# Substitutions in a minibinder against HypA

The target is the hydrogenase maturation factor HypA from Bacillota.

Target sequence: MHELPVILGILNTVQRTAEENYLCSVTKICLRIGELSDLVEECMQIYFDSASEGTVCEGAQLVIVRNPAKLRCTVCGHEFPHEHAFSCPVCGGSAEWIRGSGSGCVVESIEGEA

Starting binder, 68 residues: QNLEFDVQIFNFKGSRIRVIFRLSPDGDEATMEIIVKGGGLEELARRIMRNAEKLLEATIKRYKREQQ

Backbone model:
């Protein structure tokens, strides 16, 4: 439940990137968000619109791409995405979450005009 | 007593902004409060407050979805 601080970090990153690439406006920001994240796209866009007012990022659309959480079979080592099952699809063995997978929120790309 | 169902916190250079969402005991009324401590976050607070109604709606929608 941390959309505001996350969005402010994203805005800082995007503004710096836009400056480094000589953009006078940013129109689209692609975010990669972990599947296990409880960040809500609607809330993120509203906080972003509020914080970006008067900047080169004003009016930019957030585009969200999900990063899957992954499991690793403790018997055979097969890695597979979490899709409501905790059993290995190869051997039927038990699996454990790969720590860090399906978490985080990062800027993947931006689009804008020079 | 109203339930705090979401709290957004941002700390910046010794200043803090807190956005607090509360729901009445019967679930019929929701409010958003912004508390700013320190300087430098006043304009951000005003911009967030201008979108209070949209934020309330989105945050309530998220809360209710999580209760299912």
């Amino acid at each position: 439940m941390h959309e505001l601080p996350v969005i402010l970090g994203i805005l800082n990153t995007v503004q710096r990137t836009a400056e480094e690439n000589y953009l006078c406006s940013v129109t689209k920001i692609c975010l990669r968000i972990g599947e296990l994240s409880d960040l809500v796209e609607e809330c993120m866009q509203i906080y972003f619109d509020s914080a970006s007012e008067g900047t080169v990022c004003e009016g930019a659309q957030l585009v969200i791409v999900r990063n899957p959480a992954k499991l690793r079979c403790t018997v055979c080592g097969h890695e597979f995405p979490h899709e409501h099952a905790f059993s290995c699809p190869v051997c039927g063995g038990s699996a454990e979450w790969i720590r860090g997978s399906g978490s985080g929120c990062v800027v993947e790309s931006i689009e804008g005009e020079a | 007593q109203n339930l705090e169902f979401d709290v957004q916190i941002f700390n910046f250079k010794g200043s803090r902004i807190r956005v607090i969402f509360r729901l009445s005991p019967d679930g019929d009324e929701a409010t958003m409060e912004i508390i700013v401590k320190g300087g430098g976050l006043e304009e951000l607070a005003r911009r967030i407050m201008r979108n209070a109604e949209k934020l309330l709606e989105a945050t309530i929608k998220r809360y209710k979805r999580e209760q299912q």

All structures and binding outcomes here are computed predictions, with no affinity measurements behind them.

## The face of the binder's helix

The first step is L55->W. Given this substitution, the model expects greatly diminished binding compared with the reference, meaning the best design so far, here the starting binder. L55 lies on the binder's helix and rests against target I46 and Y47. With tryptophan there, the complex cannot be modelled reliably. The likely reason is that a large, rigid indole does not fit a space suited to leucine.

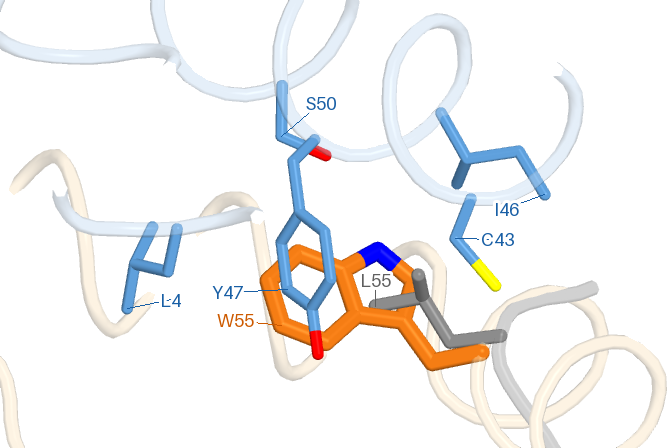
L55->W is laid onto the earlier design's pose near target L4, C43, I46, Y47 and S50, with the old side chain gray, the new one orange and target residues blue. The close-ups each come from a single predicted structure, whose polar contacts are dashed; the discussion ignores those that don't recur across predictions.

As a variant of the reference, L44->M is predicted to be a much weaker binder. L44, earlier in the same helix, makes nonpolar contact with target L8 and A51, whereas the methionine variant finds no convincing placement. Both side chains are hydrophobic, so leucine's compact, branched shape probably matters.

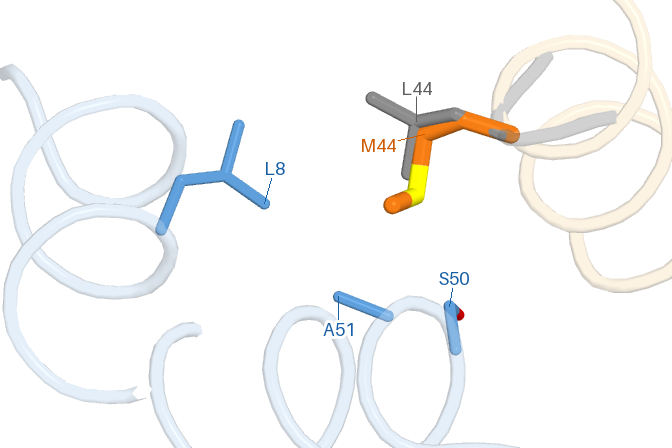
L44->M is laid onto the earlier design's pose beside target L8, S50 and A51.

According to the prediction, the K61->R variant binds better than the reference. Both residues form a salt bridge from the helix to target E42, but arginine's guanidinium group may pair with the carboxylate more favorably. Elsewhere, binder R62 gains a hydrogen bond to the backbone of target D38, and binder N51 loses contact with target I46. The variant becomes the reference.

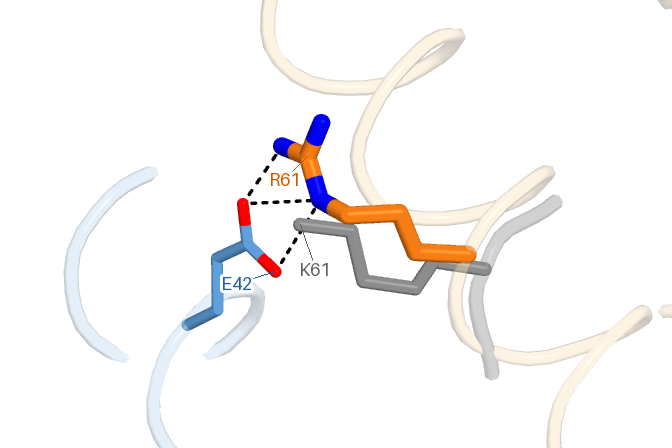
K61->R is shown with target E42.

If R61->V is made next, the binder is expected to bind worse. Valine is short and uncharged, and it keeps no lasting contact with the target. The bridge to target E42 disappears, as does binder R62's new hydrogen bond. Together, the two steps suggest that position 61 needs both reach and positive charge. R61 stays.

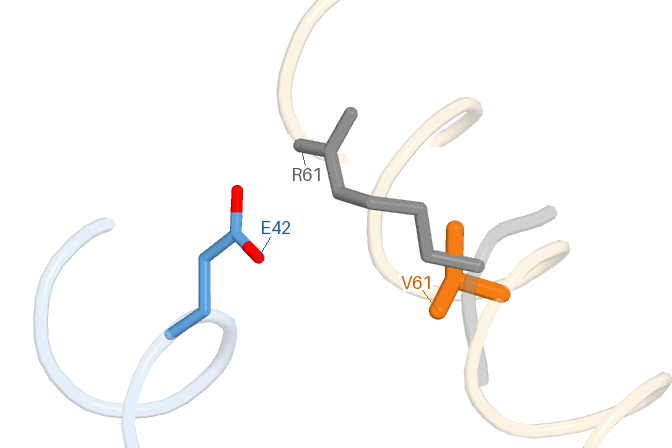
R61->V is shown with target E42.

## The strands beside the target's N-terminus

What Q8->E does to predicted binding is reduce it sharply. Q8, on the binder's first strand, nestles against target H2, L4 and Y47, and hydrogen bonds to target E3 and to the backbone of E3 and L4. The glutamate variant has no dependable binding pose. Although similar in shape, glutamate lacks the amide's hydrogen bond donor and would bring a negative charge close to target E3.

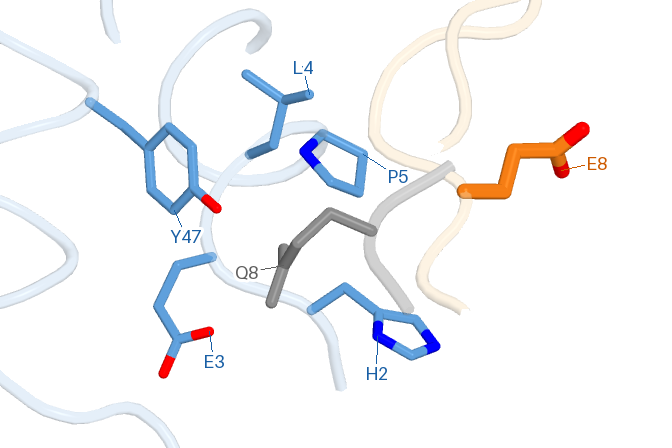
Q8->E is laid onto the earlier design's pose among target H2, E3, L4, P5 and Y47.

Given Q8->S, the model expects far poorer binding, and it cannot place the binder with confidence. Serine is neutral and can donate a hydrogen bond, so charge cannot be the whole story at this position. It is probably too short to reproduce glutamine's packing and hydrogen bonds.

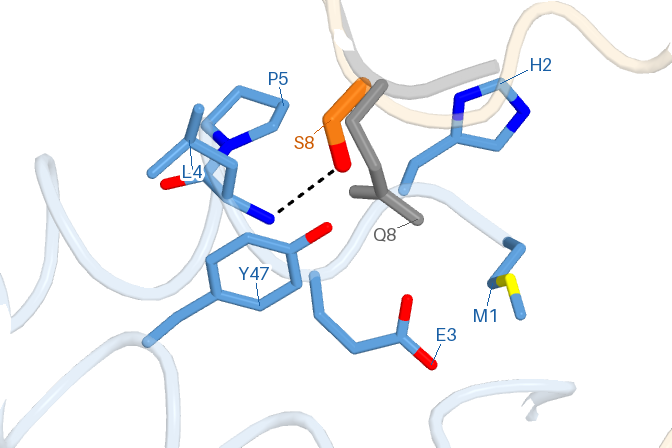
Q8->S is shown with target M1, H2, E3, L4, P5 and Y47.

The D6->Q variant is predicted to be a much weaker binder than the reference. D6, on the same strand, sits close to the like charge of target E3, so neutralizing it might seem helpful. Glutamine makes no persistent target contact, and binder R62 loses its hydrogen bond to target D38. These small changes do not explain so large a drop.

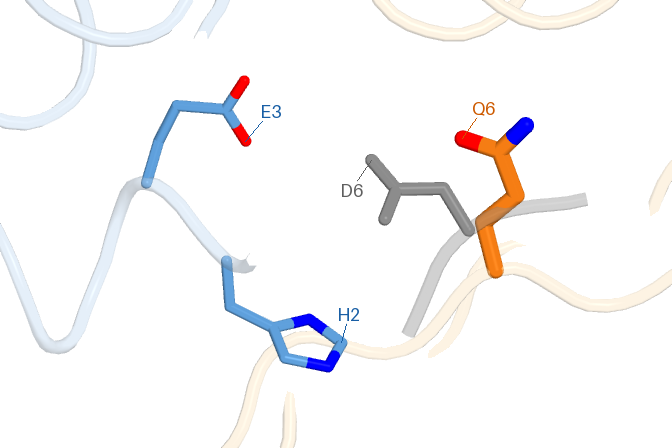
D6->Q is shown with target H2 and E3.

According to the prediction, Q8->H binds far worse than the reference, and its pose is uncertain. Histidine can both donate and accept hydrogen bonds, but its ring holds those groups in a different geometry. Taken with glutamate and serine, it suggests that the site around target E3 and L4 depends on glutamine's combination of length, flexibility and a neutral amide.

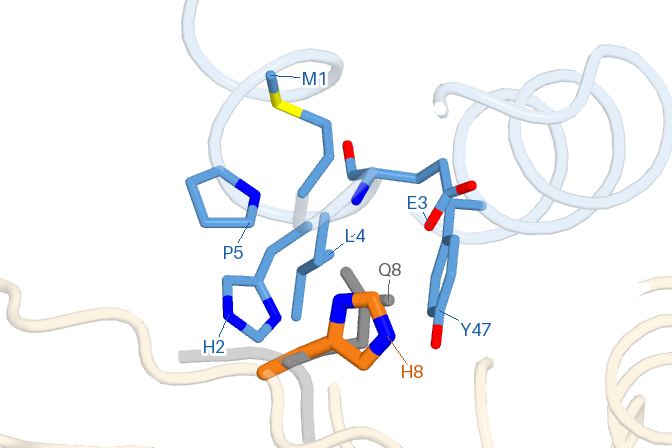
Q8->H is shown with target M1, H2, E3, L4, P5 and Y47.

If V19->S is made, the binder should bind much worse in the model. V19, on the second strand, only grazes target L4 and Y47, yet the serine variant yields no trustworthy complex. One plausible reading is that a nonpolar, beta-branched residue supports the strand and the packing around it, which a small polar one cannot do.

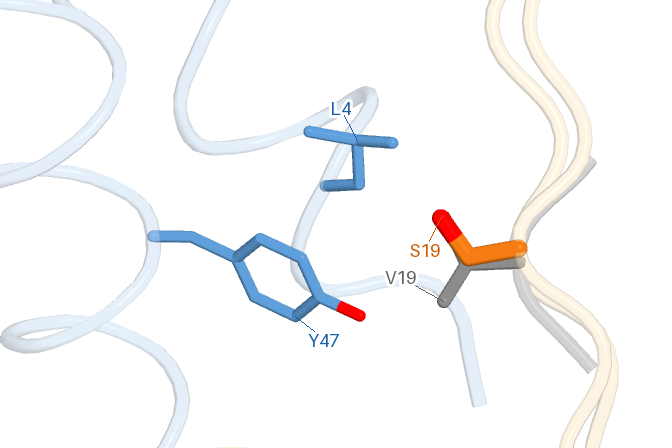
V19->S is shown with target L4 and Y47.

## Along the middle of the helix

What R50->N does to predicted binding is essentially nothing. Binder R50 forms a salt bridge with target E53, while asparagine makes no sustained contact. Binder R62's hydrogen bond to target D38 is lost here too, which suggests that neither interaction is essential. The reference keeps R50.

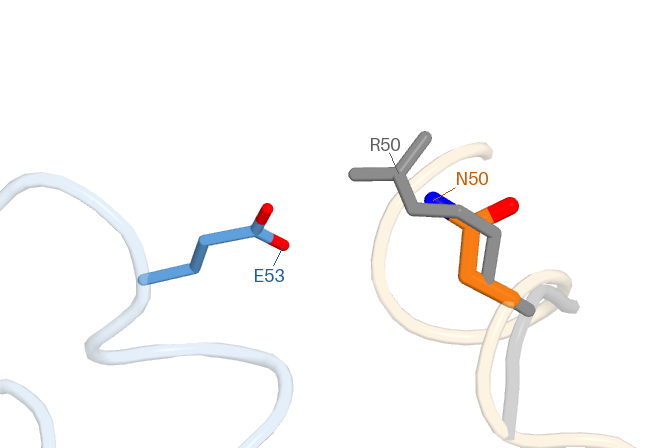
R50->N is shown with target E53.

Given K54->R, the model expects improved binding. The binder's lysine lies against target I46; arginine keeps that contact and adds a salt bridge to target D49. Binder N51 also regains its contact with target I46. Arginine seems well suited to this spot, with a hydrocarbon stem for the nonpolar neighbor and a charged tip that reaches the acid. R54 joins R61 in the reference.

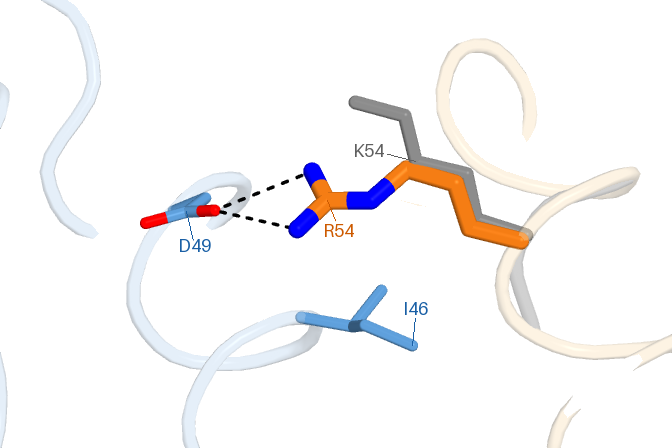
K54->R is shown with target I46 and D49.

As a variant of this reference, L56->K is predicted to be a stronger binder. Neither residue at this helix position stays in touch with the target, so contacts do not account for the gain. Lysine might suit an exposed position better, or complement the target's acidic surface from a distance. K56 is carried forward.

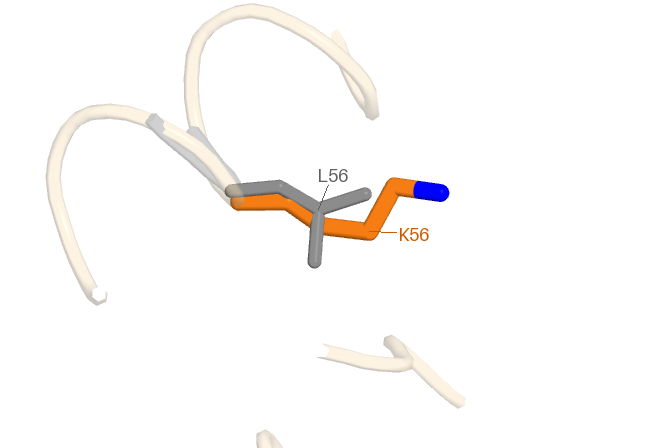
L56->K is shown with no target residue near enough to draw.

## The margins of the interface

According to the prediction, the F12->E variant binds about as well as the reference. This position on the first strand has no regular target contact with either side chain. Binder Q8 picks up a hydrogen bond to the backbone of target M1, without evident benefit. F12 is retained.

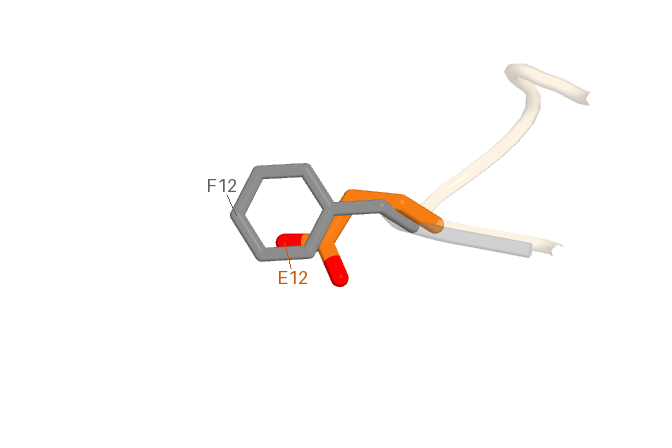
F12->E is shown with no target residue near enough to draw.

If I9->V is made, the binder is expected to bind about equally well. Both residues just brush target P5 from the first strand. Valine preserves the beta-branching that suits a strand, and the missing carbon appears to matter little. The reference keeps I9.

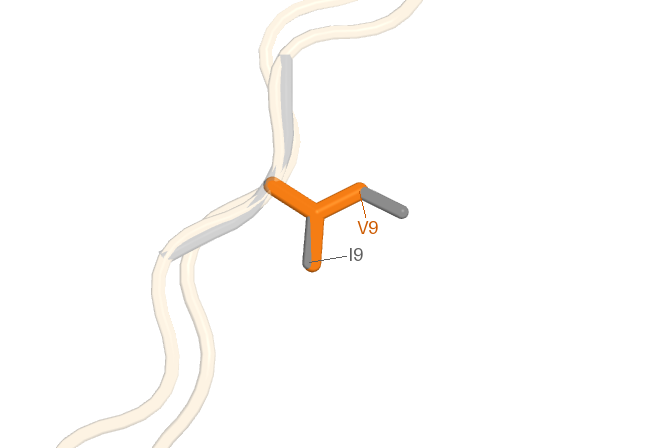
I9->V is shown with no target residue near enough to draw.

V7->T does essentially nothing to modelled binding. V7, also on the first strand, has a faint contact with target M1, which threonine does not maintain. Threonine has nearly the same shape, and the lost contact is probably too marginal to count. V7 stays.

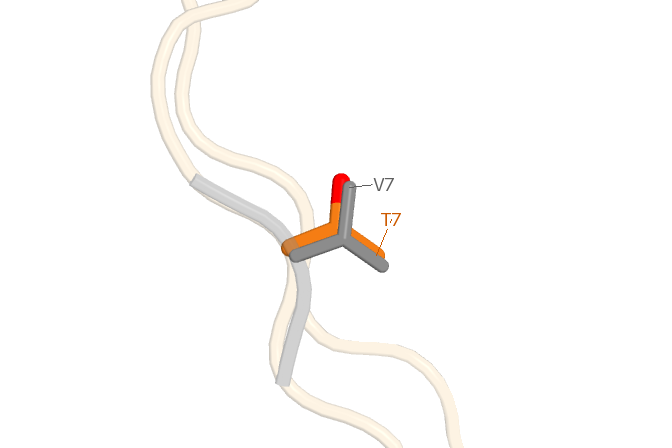
V7->T is shown with no target residue near enough to draw.

Given L41->F, the model expects binding to be about unaltered. Neither side chain engages the target consistently from this binder loop. Binder F10 loses its contact with target L4, at no apparent overall cost. The substitution is not adopted.

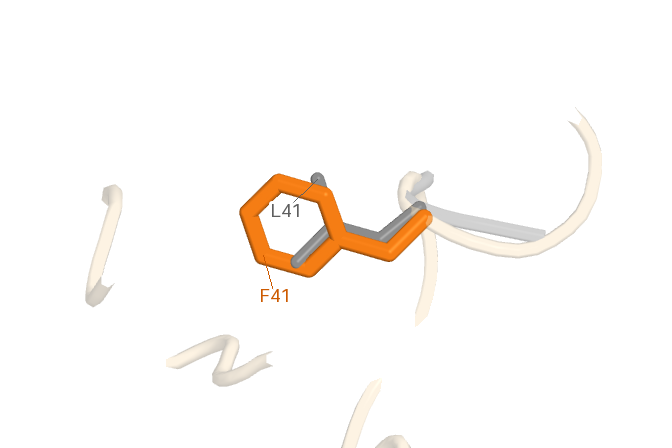
L41->F is shown with no target residue near enough to draw.

The V19->I variant is predicted to be about as effective a binder as the reference. Isoleucine settles against target Y47, where valine only skims L4 and Y47, but the closer contact brings no clear gain. Set beside the serine result, this supports a need for a nonpolar, branched residue, with some latitude in size. V19 remains.

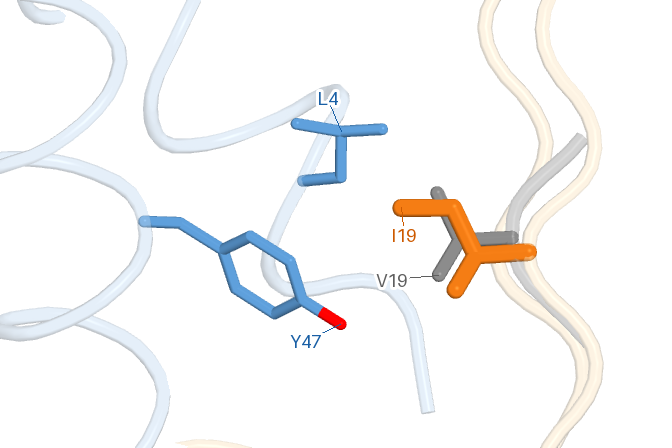
V19->I is shown with target L4 and Y47.

## The whole interface

The best design carries K54->R, L56->K and K61->R. It is predicted to bind far better than the starting binder, and its interface is modelled with confidence.

Final binder: QNLEFDVQIFNFKGSRIRVIFRLSPDGDEATMEIIVKGGGLEELARRIMRNAERLKEATIRRYKREQQ

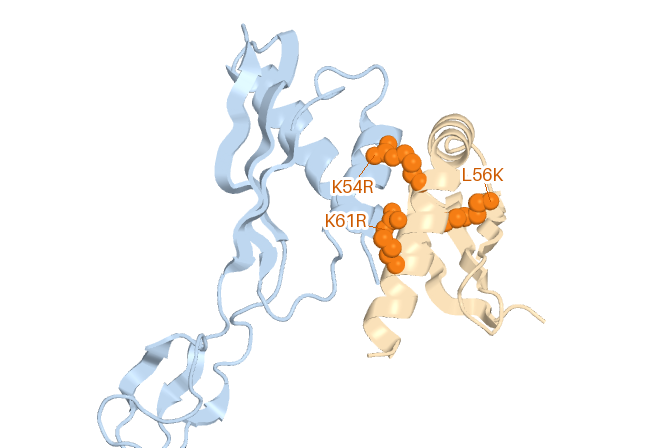
The final complex shows the target in pale blue and the binder in pale orange, with side chains that differ from the start as orange spheres.

The predictions favor a closely fitted nonpolar center. Binder L44 meets target L8 and A51, and binder L55 meets target I46 and Y47; methionine at 44 and tryptophan at 55 are to be avoided. Binder F10 and I48, which are never varied, cover target L4, with F10 also reaching P5 and L8. Binder position 19 does well with valine or isoleucine and poorly with serine.

At the target's N-terminus, the predictions favor glutamine at binder position 8 over glutamate, serine or histidine. They also favor D6 over glutamine, despite the nearby like charge.

Around this center, they favor long, positive side chains: arginine at binder position 54 for target D49, and at 61 for target E42, where valine should be avoided. Lysine is preferred to leucine at 56 without any direct contact. Binder R50's salt bridge appears dispensable, and positions 7, 9, 12 and 41 tolerate the substitutions tried but gain nothing from them.